Client: The target is PRTRC system protein B: MDGDLLLWWVPPAKRHIVFRAPELGAPERGEVVPHPGLVFAASSRVWKVWAVKGRSRPALQTPLFQSPYFNVWEGGDICRGNVQVPEGTATEKIDAWNAAFLGSFFTHPNSQGKLVRYRGGAYPFWRDMLDGKFKKFPERVLIDAKTTLGKLLGMGAQDDD

The starting antibody Fv, numbered sequentially along each chain, is: VH: EVQLVQSGAEVKKPGESLKISCKGSGYSDNFHVIGWVRQMPGEGLEWLGIIDAYDSDTKYSPSFQGQVTISVDKSINTAYLHWSSLKASDTAMYFCARIAVAYDPNGHLTPVLDPWGQGTLVTVSS VL: EIQMTQSPSTLSASVGDRVTITCRASQSISNSLAWYQQKPGKAPKLLIYKATNLGSGVPSRFSASGSGTEFTLTISGLQPDDFATYYCQQLTLSSAAFGQGTKVEIK

Co-folded model of the target and the binder:
């Protein structure tokens, strides 16, 4: 990890999300839905996200889970597309980084592996989320990223992460 | 509250072996990654290395590679610093510290050394 | 190999003074820097993490700035409890380096 990397945690909350994926029942569909806790990393060259379970601040041993969102690759890399990201990685920019991600139009799951552990995969899951089926994010659907916050911070980092 | 308690002071002769300990106490997330720091008499702090208790992965400062061994017994939440053959130049105060995650109000996070053990004075003289 | 250089090595000051301690890195470390306070016979205590952020329970008279290669710790309105030695530290989980320390003494 380079030294300008900004790392932050966002607790679970209900947030607005918009999809442009007709498989979800309309060409464009937005709703306020429950979100899991999230850990982000951002720099001039990095924009990644993982999910965490529970409401407590993550510790070094806290397991990281694969992001459940469309537009995110299995290694956590957020696909930028045409999204404008904030300049710089000062702590004051965290809200702008969050707005850039959560204000994106989500279009498709990544092309490799499962996004969530749910019957029928990512499209039925997010359709049910948008339909209001869940009062809180169903953390059981999260796929283990086989790493921890401590590994992310470089305690046991590998080049192939 | 997480606490690190180190073993007591040691007086040794050159050539003897020594293993000092750093025992963690507290609750569910205490004692994961432990760093070791040396402070020679009247001098500053020197980093020795770290150990991840989960997988015993160890990283040494280049200056100390091969001079000491860092180990852990995770069943009793205890890290160790071990010399097979002490030298007079090993006389120093040795601290352990837990690497933890610190947060600001915006959720910004970074690793820090907190808490620290009370220190173990090692004296090596003939 | 990153080396951290502090200045001054020793600083004499009175209660109420504003004091500034400087730490320089031999190469850019962005903001991967912490400050510690150590009193004689005691373990160091975390003051500042990631160059500018106050540690838990640290009084607001402590502040810090910098990124890249040059960093400062400032104590505004020095108190009796602040007479101690201060260390900067570059910390990643794969490497760490301490400055040589700055002793703040009562005048």
């Amino acid at each position: 990890m380079d030294g300008d990397l900004l790392l932050w945690w966002v607790p679970p909350a209900k947030r607005h999300i918009v999809f442009r994926a007709p498989e979800l029942g309309a060409p464009e569909r937005g709703e306020v839905v429950p979100h899991p806790g999230l850990v982000f990393a951002a720099s001039s060259r990095v924009w990644k996200v993982w999910a965490v379970k529970g409401r407590s601040r993550p510790a070094l041993q806290t397991p990281l889970f694969q992001s459940p969102y469309f537009n995110v690759w299995e290694g956590g890399d957020i696909c930028r597309g045409n999204v404008q990201v904030p300049e710089g990685t000062a702590t004051e920019k965290i809200d702008a980084w969050n707005a850039a991600f959560l204000g994106s139009f989500f279009t498709h799951p990544n092309s490799q592996g499962k996004l969530v552990r749910y019957r029928g995969g990512a499209y039925p899951f997010w359709r049910d989320m948008l339909d209001g089926k869940f009062k809180k994010f169903p953390e059981r659907v999260l796929i283990d990223a086989k790493t921890t916050l401590g590994k992310l911070l470089g305690m046991g980092a590998q080049d192939d992460d | 509250e997480v606490q690190l308690v180190q073993s007591g002071a040691e007086v040794k002769k050159p050539g003897e072996s020594l293993k000092i300990s750093c025992k963690g106490s507290g609750y569910s997330d205490n004692f994961h990654v432990i760093g070791w720091v040396r402070q020679m008499p009247g001098e500053g702090l020197e980093w020795l290395g770290i150990i991840d208790a989960y997988d015993s992965d160890t990283k040494y400062s280049p200056s100390f590679q091969g001079q000491v061994t860092i180990s852990v017994d995770k069943s009793i939440n205890t890290a160790y610093l071990h010399w097979s053959s002490l030298k007079a130049s090993d006389t120093a105060m040795y601290f352990c510290a837990r690497i933890a995650v610190a947060y600001d109000p915006n959720g910004h996070l970074t690793p820090v050394l907190d808490p620290w053990g009370q220190g173990t004075l090692v004296t090596v003289s003939s | 190999e990153i080396q951290m250089t502090q200045s001054p090595s020793t600083l004499s000051a009175s209660v109420g003074d504003r004091v500034t301690i400087t730490c320089r890195a031999s190469q850019s470390i962005s903001n991967s820097l912490a400050w510690y306070q150590q009193k004689p016979g005691k373990a160091p205590k975390l003051l500042i993490y990631k160059a500018t952020n106050l540690g838990s329970g640290v009084p607001s008279r402590f502040s810090a700035s910098g990124s890249g290669t040059e960093f400062t710790l400032t104590i505004s309105g020095l108190q009796p409890d602040d007479f101690a030695t201060y260390y900067c530290q570059q910390l990643t989980l794969s490497s760490a380096a301490f400055g040589q320390g700055t002793k703040v003494e009562i005048k």

Consultant: All structures and outcomes here are computed predictions, unconfirmed by experiment.

Client: What does VH Val33Gly/Gly107Thr do to binding? VH Val33 rests against the target's Leu60 and Met155, and VH Gly107 shares a backbone hydrogen bond with its Trp9.

Consultant: It greatly impairs predicted binding. No reliable pose emerges, so contacts cannot show which substitution is responsible.

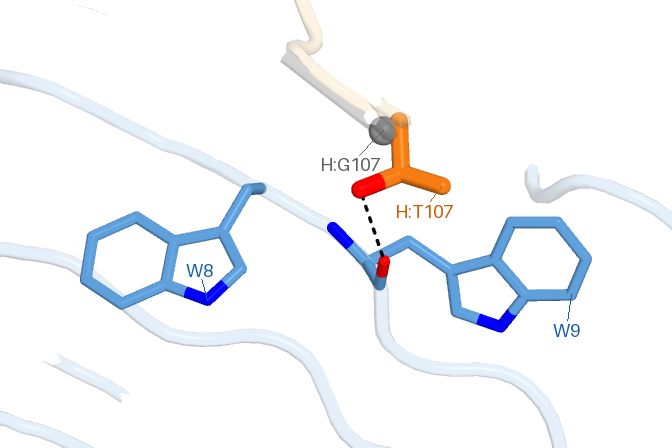
VH Gly107Thr, with the old residue gray, the new one orange, and target Trp8 and Trp9 blue. The close-ups each come from a single predicted structure, whose polar contacts are dashed; only those that persist from model to model count as bonds in the text.

Client: Is VH His108Phe/VL Leu93Gly predicted to be stronger or weaker than the start? The histidine touches target Leu6 and hydrogen-bonds to Thr91; the leucine contacts target Leu153, Gly154 and Met155.

Consultant: About on par in the predictions, so the start stays. Phenylalanine meets target Leu6, Ala90 and Ile94, while glycine forms a backbone hydrogen bond with Leu153. Gains and losses may cancel.

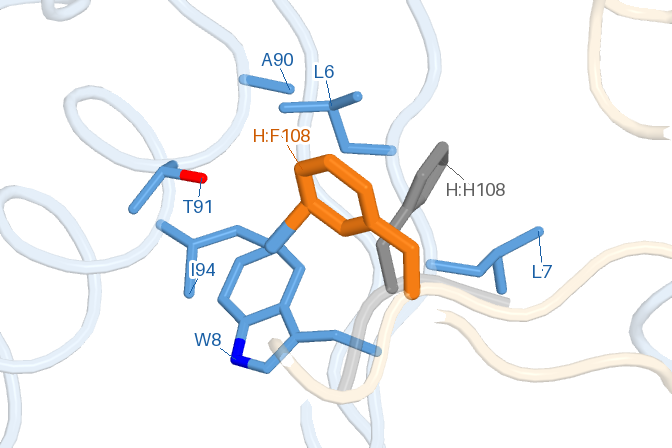
VH His108Phe near target Leu6, Ala90, Thr91 and Ile94.

Client: Is VH Ile99Val, at a contact with target Leu60, a help or a hindrance?

Consultant: Neither, as modelled, and it is not kept. Valine still reaches Leu60, so the extra carbon seems dispensable.

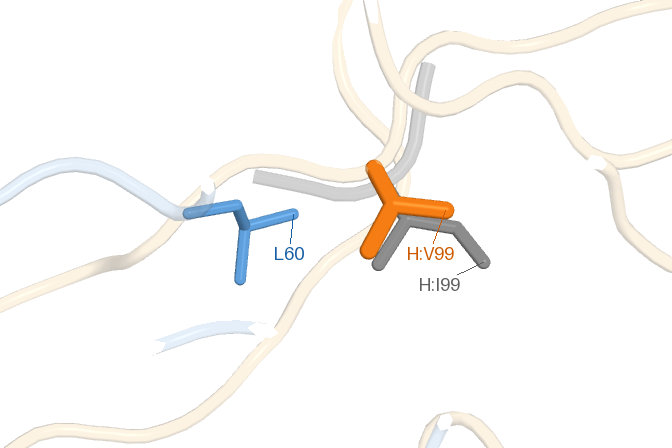
VH Ile99Val beside target Leu60.

Client: Which way does binding move with VH Val101Trp/Gly107Leu? The valine sits against target Ala59, Leu60 and Leu149; the glycine bonds to target Trp9.

Consultant: Sharply downward in the prediction, with no trustworthy pose. Tryptophan may overfill the valine's space, though the leucine could also be responsible.

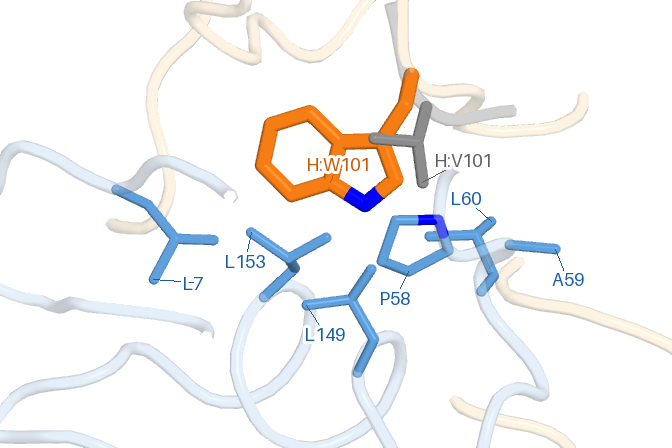
VH Val101Trp among target Ala59, Leu60 and Leu149.

Client: Does VH Asp52Asn/Leu109Ala hurt or help? The aspartate forms a salt bridge with target Lys151; the leucine contacts target Leu7, Trp8, Leu149 and Leu153.

Consultant: Neither, by prediction, so the start remains. The salt bridges from VH Asp52 and Asp55 disappear, and alanine keeps only a backbone bond to target Leu7. New contacts, including VH Val101 with target Leu153, may compensate.

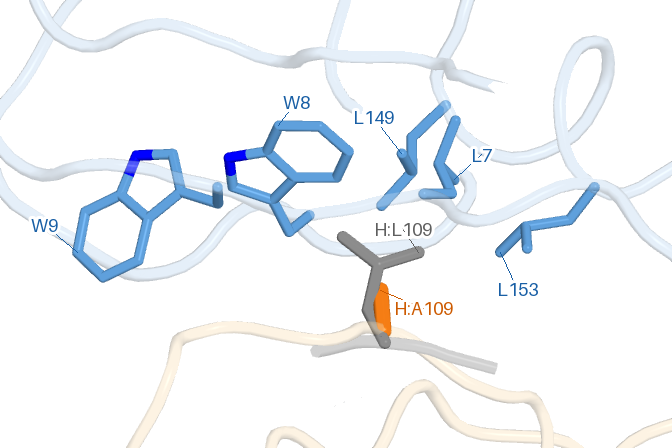
VH Leu109Ala near target Leu7, Trp8, Leu149 and Leu153.

Client: Is VH Tyr103Ser/VL Ser30Asn predicted to bind more tightly or more loosely? The tyrosine touches target Trp9, Arg57 and Pro58, hydrogen-bonding to Pro58's backbone. VL Ser30 bonds to the target backbone at Gly3 and Asp4.

Consultant: More loosely, the prediction says. The new serine touches only target Arg57, and the asparagine only Gly3. Either lost anchor could account for it.

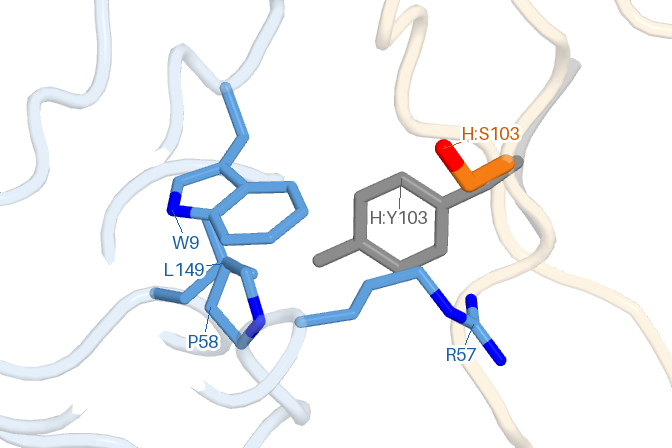
VH Tyr103Ser beside target Trp9, Arg57 and Pro58.

Client: What does VH Gly107Asn/VL Leu93Gln do? The glycine offers just its backbone bond to target Trp9, and the leucine lies along target Leu153 to Met155.

Consultant: It enhances predicted binding, giving a new best design so far. Asparagine keeps the backbone bond, leans on Trp9 and hydrogen-bonds to target Arg57, while glutamine only grazes the target. The asparagine's amide plausibly helps, but this step does not isolate it.

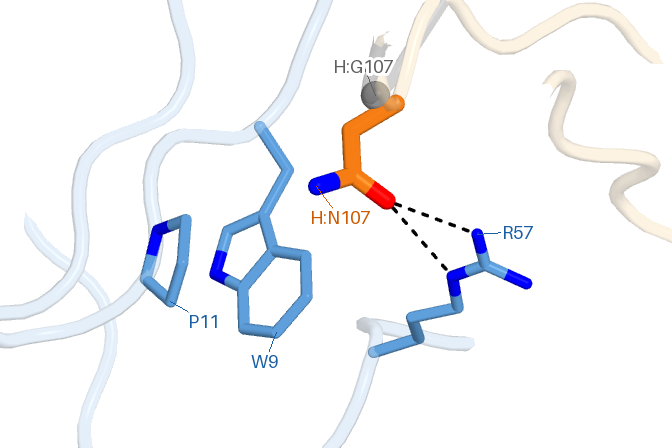
VH Gly107Asn with target Trp9, Pro11 and Arg57.

Client: Is that design expected to be stronger or weaker with VH Asn107Asp/VL Ser32Met? The asparagine holds target Trp9 and Arg57; the serine brushes target Asp4.

Consultant: Far weaker, as computed. Aspartate makes a salt bridge with Arg57, but methionine finds no stable contact, and hydrogen bonds vanish from VH Asp104 to target Arg57 and from VH His108 to target Thr91. Either substitution might unsettle that network.

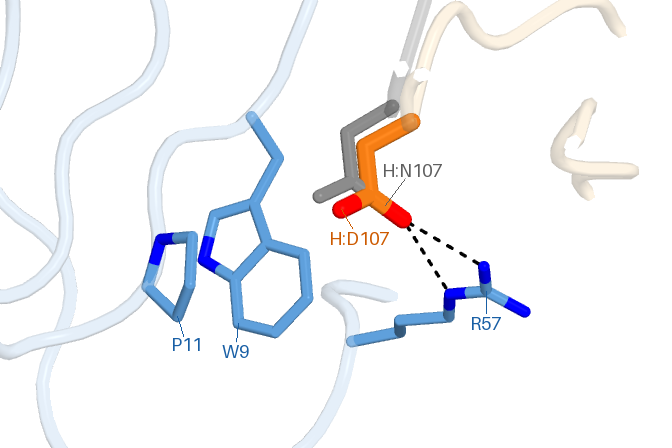
VH Asn107Asp with target Trp9, Pro11 and Arg57.

Client: What is your verdict on VH Tyr103Leu? The tyrosine now lies against target Arg57 and Pro58, bonding to the latter's backbone.

Consultant: A large predicted hindrance. Leucine touches target Trp9 and Arg57 but loses Pro58, and the VH Asp104 bond to Arg57 also goes. Like serine earlier, it probably fails to replace a ring that holds a hydroxyl at long reach.

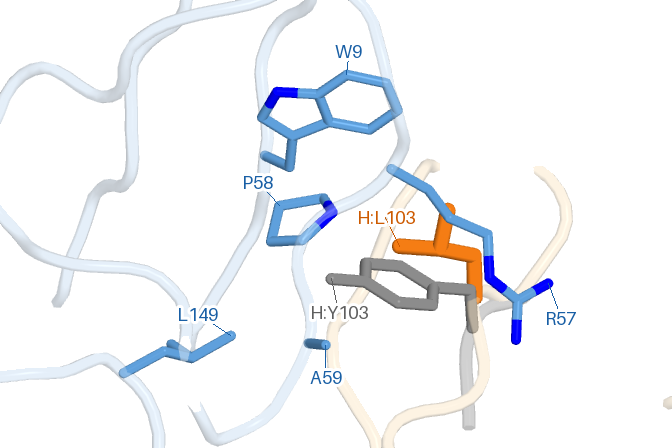
VH Tyr103Leu beside target Trp9, Arg57 and Pro58.

Client: In which direction does VH Ile50Phe/Asn106Leu shift binding? The isoleucine touches target Met155, the asparagine target Thr91.

Consultant: No real shift is predicted, so neither is kept. Both contacts persist, and phenylalanine adds target Gly156, suggesting tolerant positions.

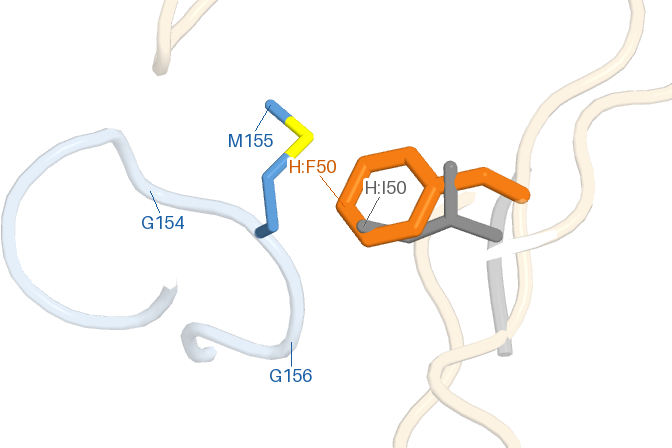
VH Ile50Phe near target Gly154, Met155 and Gly156.

Client: Does VL Ser30Pro help or hurt? The serine currently touches target Asp4 and makes a backbone hydrogen bond there.

Consultant: Neither, as modelled, and serine stays. Proline loses the bond but nestles against target Gly3 and Asp4, perhaps an even trade.

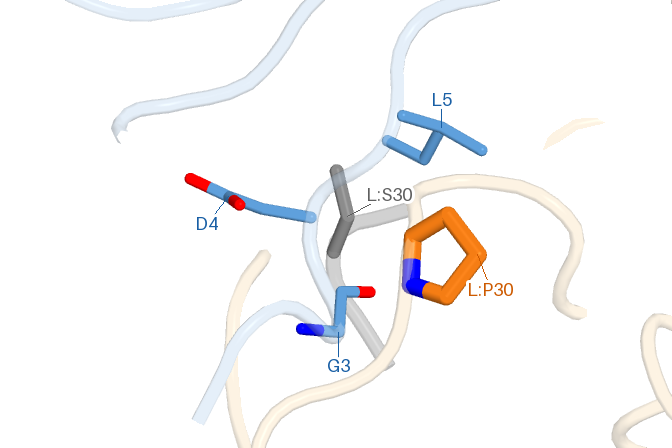
VL Ser30Pro near target Gly3 and Asp4, with the old binder overlaid on the new pose.

Client: Is modelled binding tighter or looser with VH Tyr54Asp/Leu109Phe? The tyrosine has no lasting contact; the leucine sits among target Leu7, Trp8, Leu149 and Leu153.

Consultant: Tighter, by prediction, and both carry forward. Phenylalanine retains those contacts and reaches target Val39, while aspartate skims target Gln61. The ring may fill this hydrophobic patch better, but alanine is tolerated here in another pair, so the credit is uncertain.

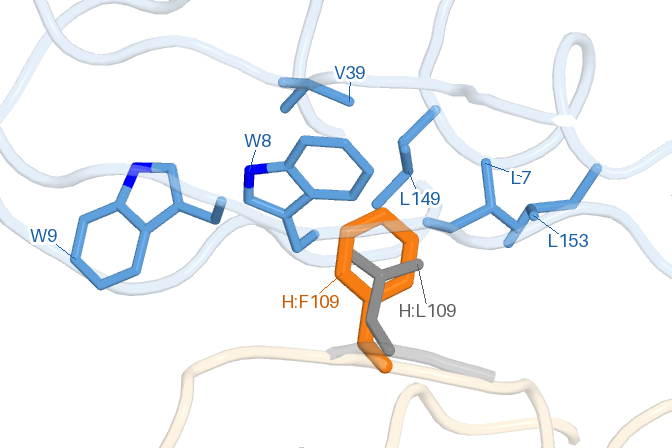
VH Leu109Phe among target Leu7, Trp8, Val39, Leu149 and Leu153.

Client: How does VL Thr92Arg affect binding? The threonine rests on target Gly3.

Consultant: It impairs predicted binding relative to the best design so far. Arginine hydrogen-bonds to the backbone of target Leu5, but VH Pro111 loses target Met155 and VL Gln93 loses target Leu153. The long side chain may displace neighbouring contacts.

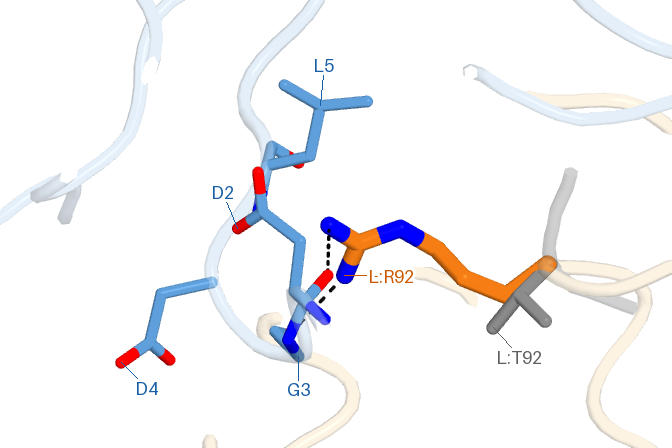
VL Thr92Arg beside target Gly3, Asp4 and Leu5.

Client: Is VH His108Ser expected to be stronger or weaker than the best design so far? The histidine now contacts target Leu6, Leu7, Thr91 and Ile94.

Consultant: Stronger in the prediction, and it is kept. Serine hydrogen-bonds to Leu7's backbone, while VH Asp104 and Asn106 gain contact with target Thr91. A small polar residue may let the loop settle more closely than histidine or phenylalanine does.

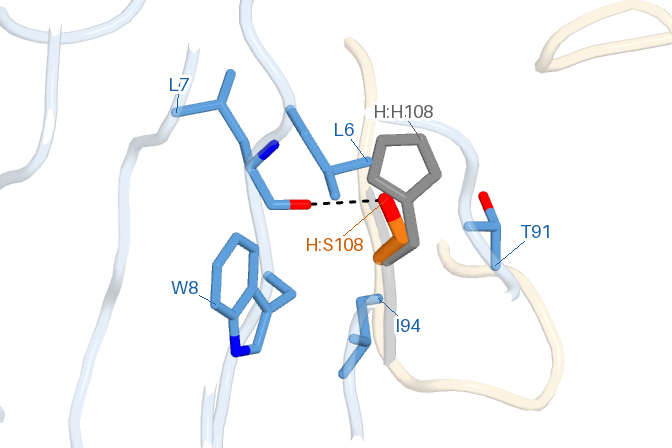
VH His108Ser near target Leu6, Leu7, Thr91 and Ile94.

Client: Which design is best overall?

Consultant: The one carrying VH Tyr54Asp/Gly107Asn/His108Ser/Leu109Phe and VL Leu93Gln, predicted to bind far better than the start, with a confidently modelled interface: VH: EVQLVQSGAEVKKPGESLKISCKGSGYSDNFHVIGWVRQMPGEGLEWLGIIDADDSDTKYSPSFQGQVTISVDKSINTAYLHWSSLKASDTAMYFCARIAVAYDPNNSFTPVLDPWGQGTLVTVSS VL: EIQMTQSPSTLSASVGDRVTITCRASQSISNSLAWYQQKPGKAPKLLIYKATNLGSGVPSRFSASGSGTEFTLTISGLQPDDFATYYCQQLTQSSAAFGQGTKVEIK

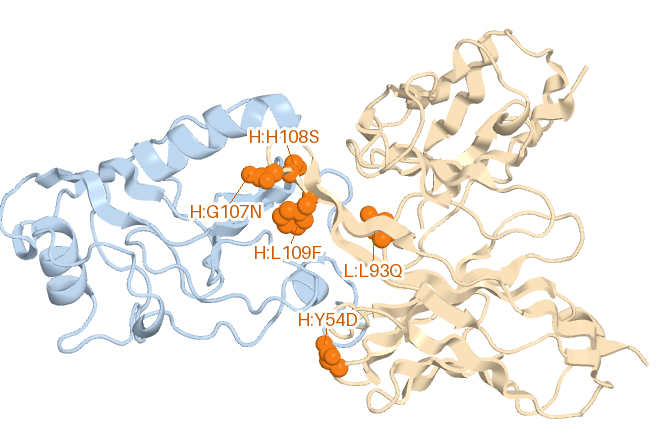
The final complex, with the target pale blue, the binder pale orange and substituted side chains as orange spheres.

Client: What does this target want from a binder?

Consultant: The predictions favor a CDR-H3 loop whose backbone pairs with target Leu7 and Trp9. Along it, they favor an amide at VH 107 facing target Arg57, a small hydrogen-bonding residue at VH 108, and an aromatic at VH 109 in the hydrophobic patch. Of these three gains, only the serine's is isolated. Keep VH Tyr103 for target Pro58, and modest hydrophobic residues at VH 33, 99 and 101 around target Leu60. VH Asp52, Asp55 and Asp57 complement target Lys151, though those salt bridges appear negotiable.

The predictions disfavor shortening VH Tyr103 or placing arginine at VL 92. Glycine at VH 33, tryptophan at VH 101, methionine at VL 32, and threonine, leucine or aspartate at VH 107 are also suspect, on the evidence of paired substitutions only.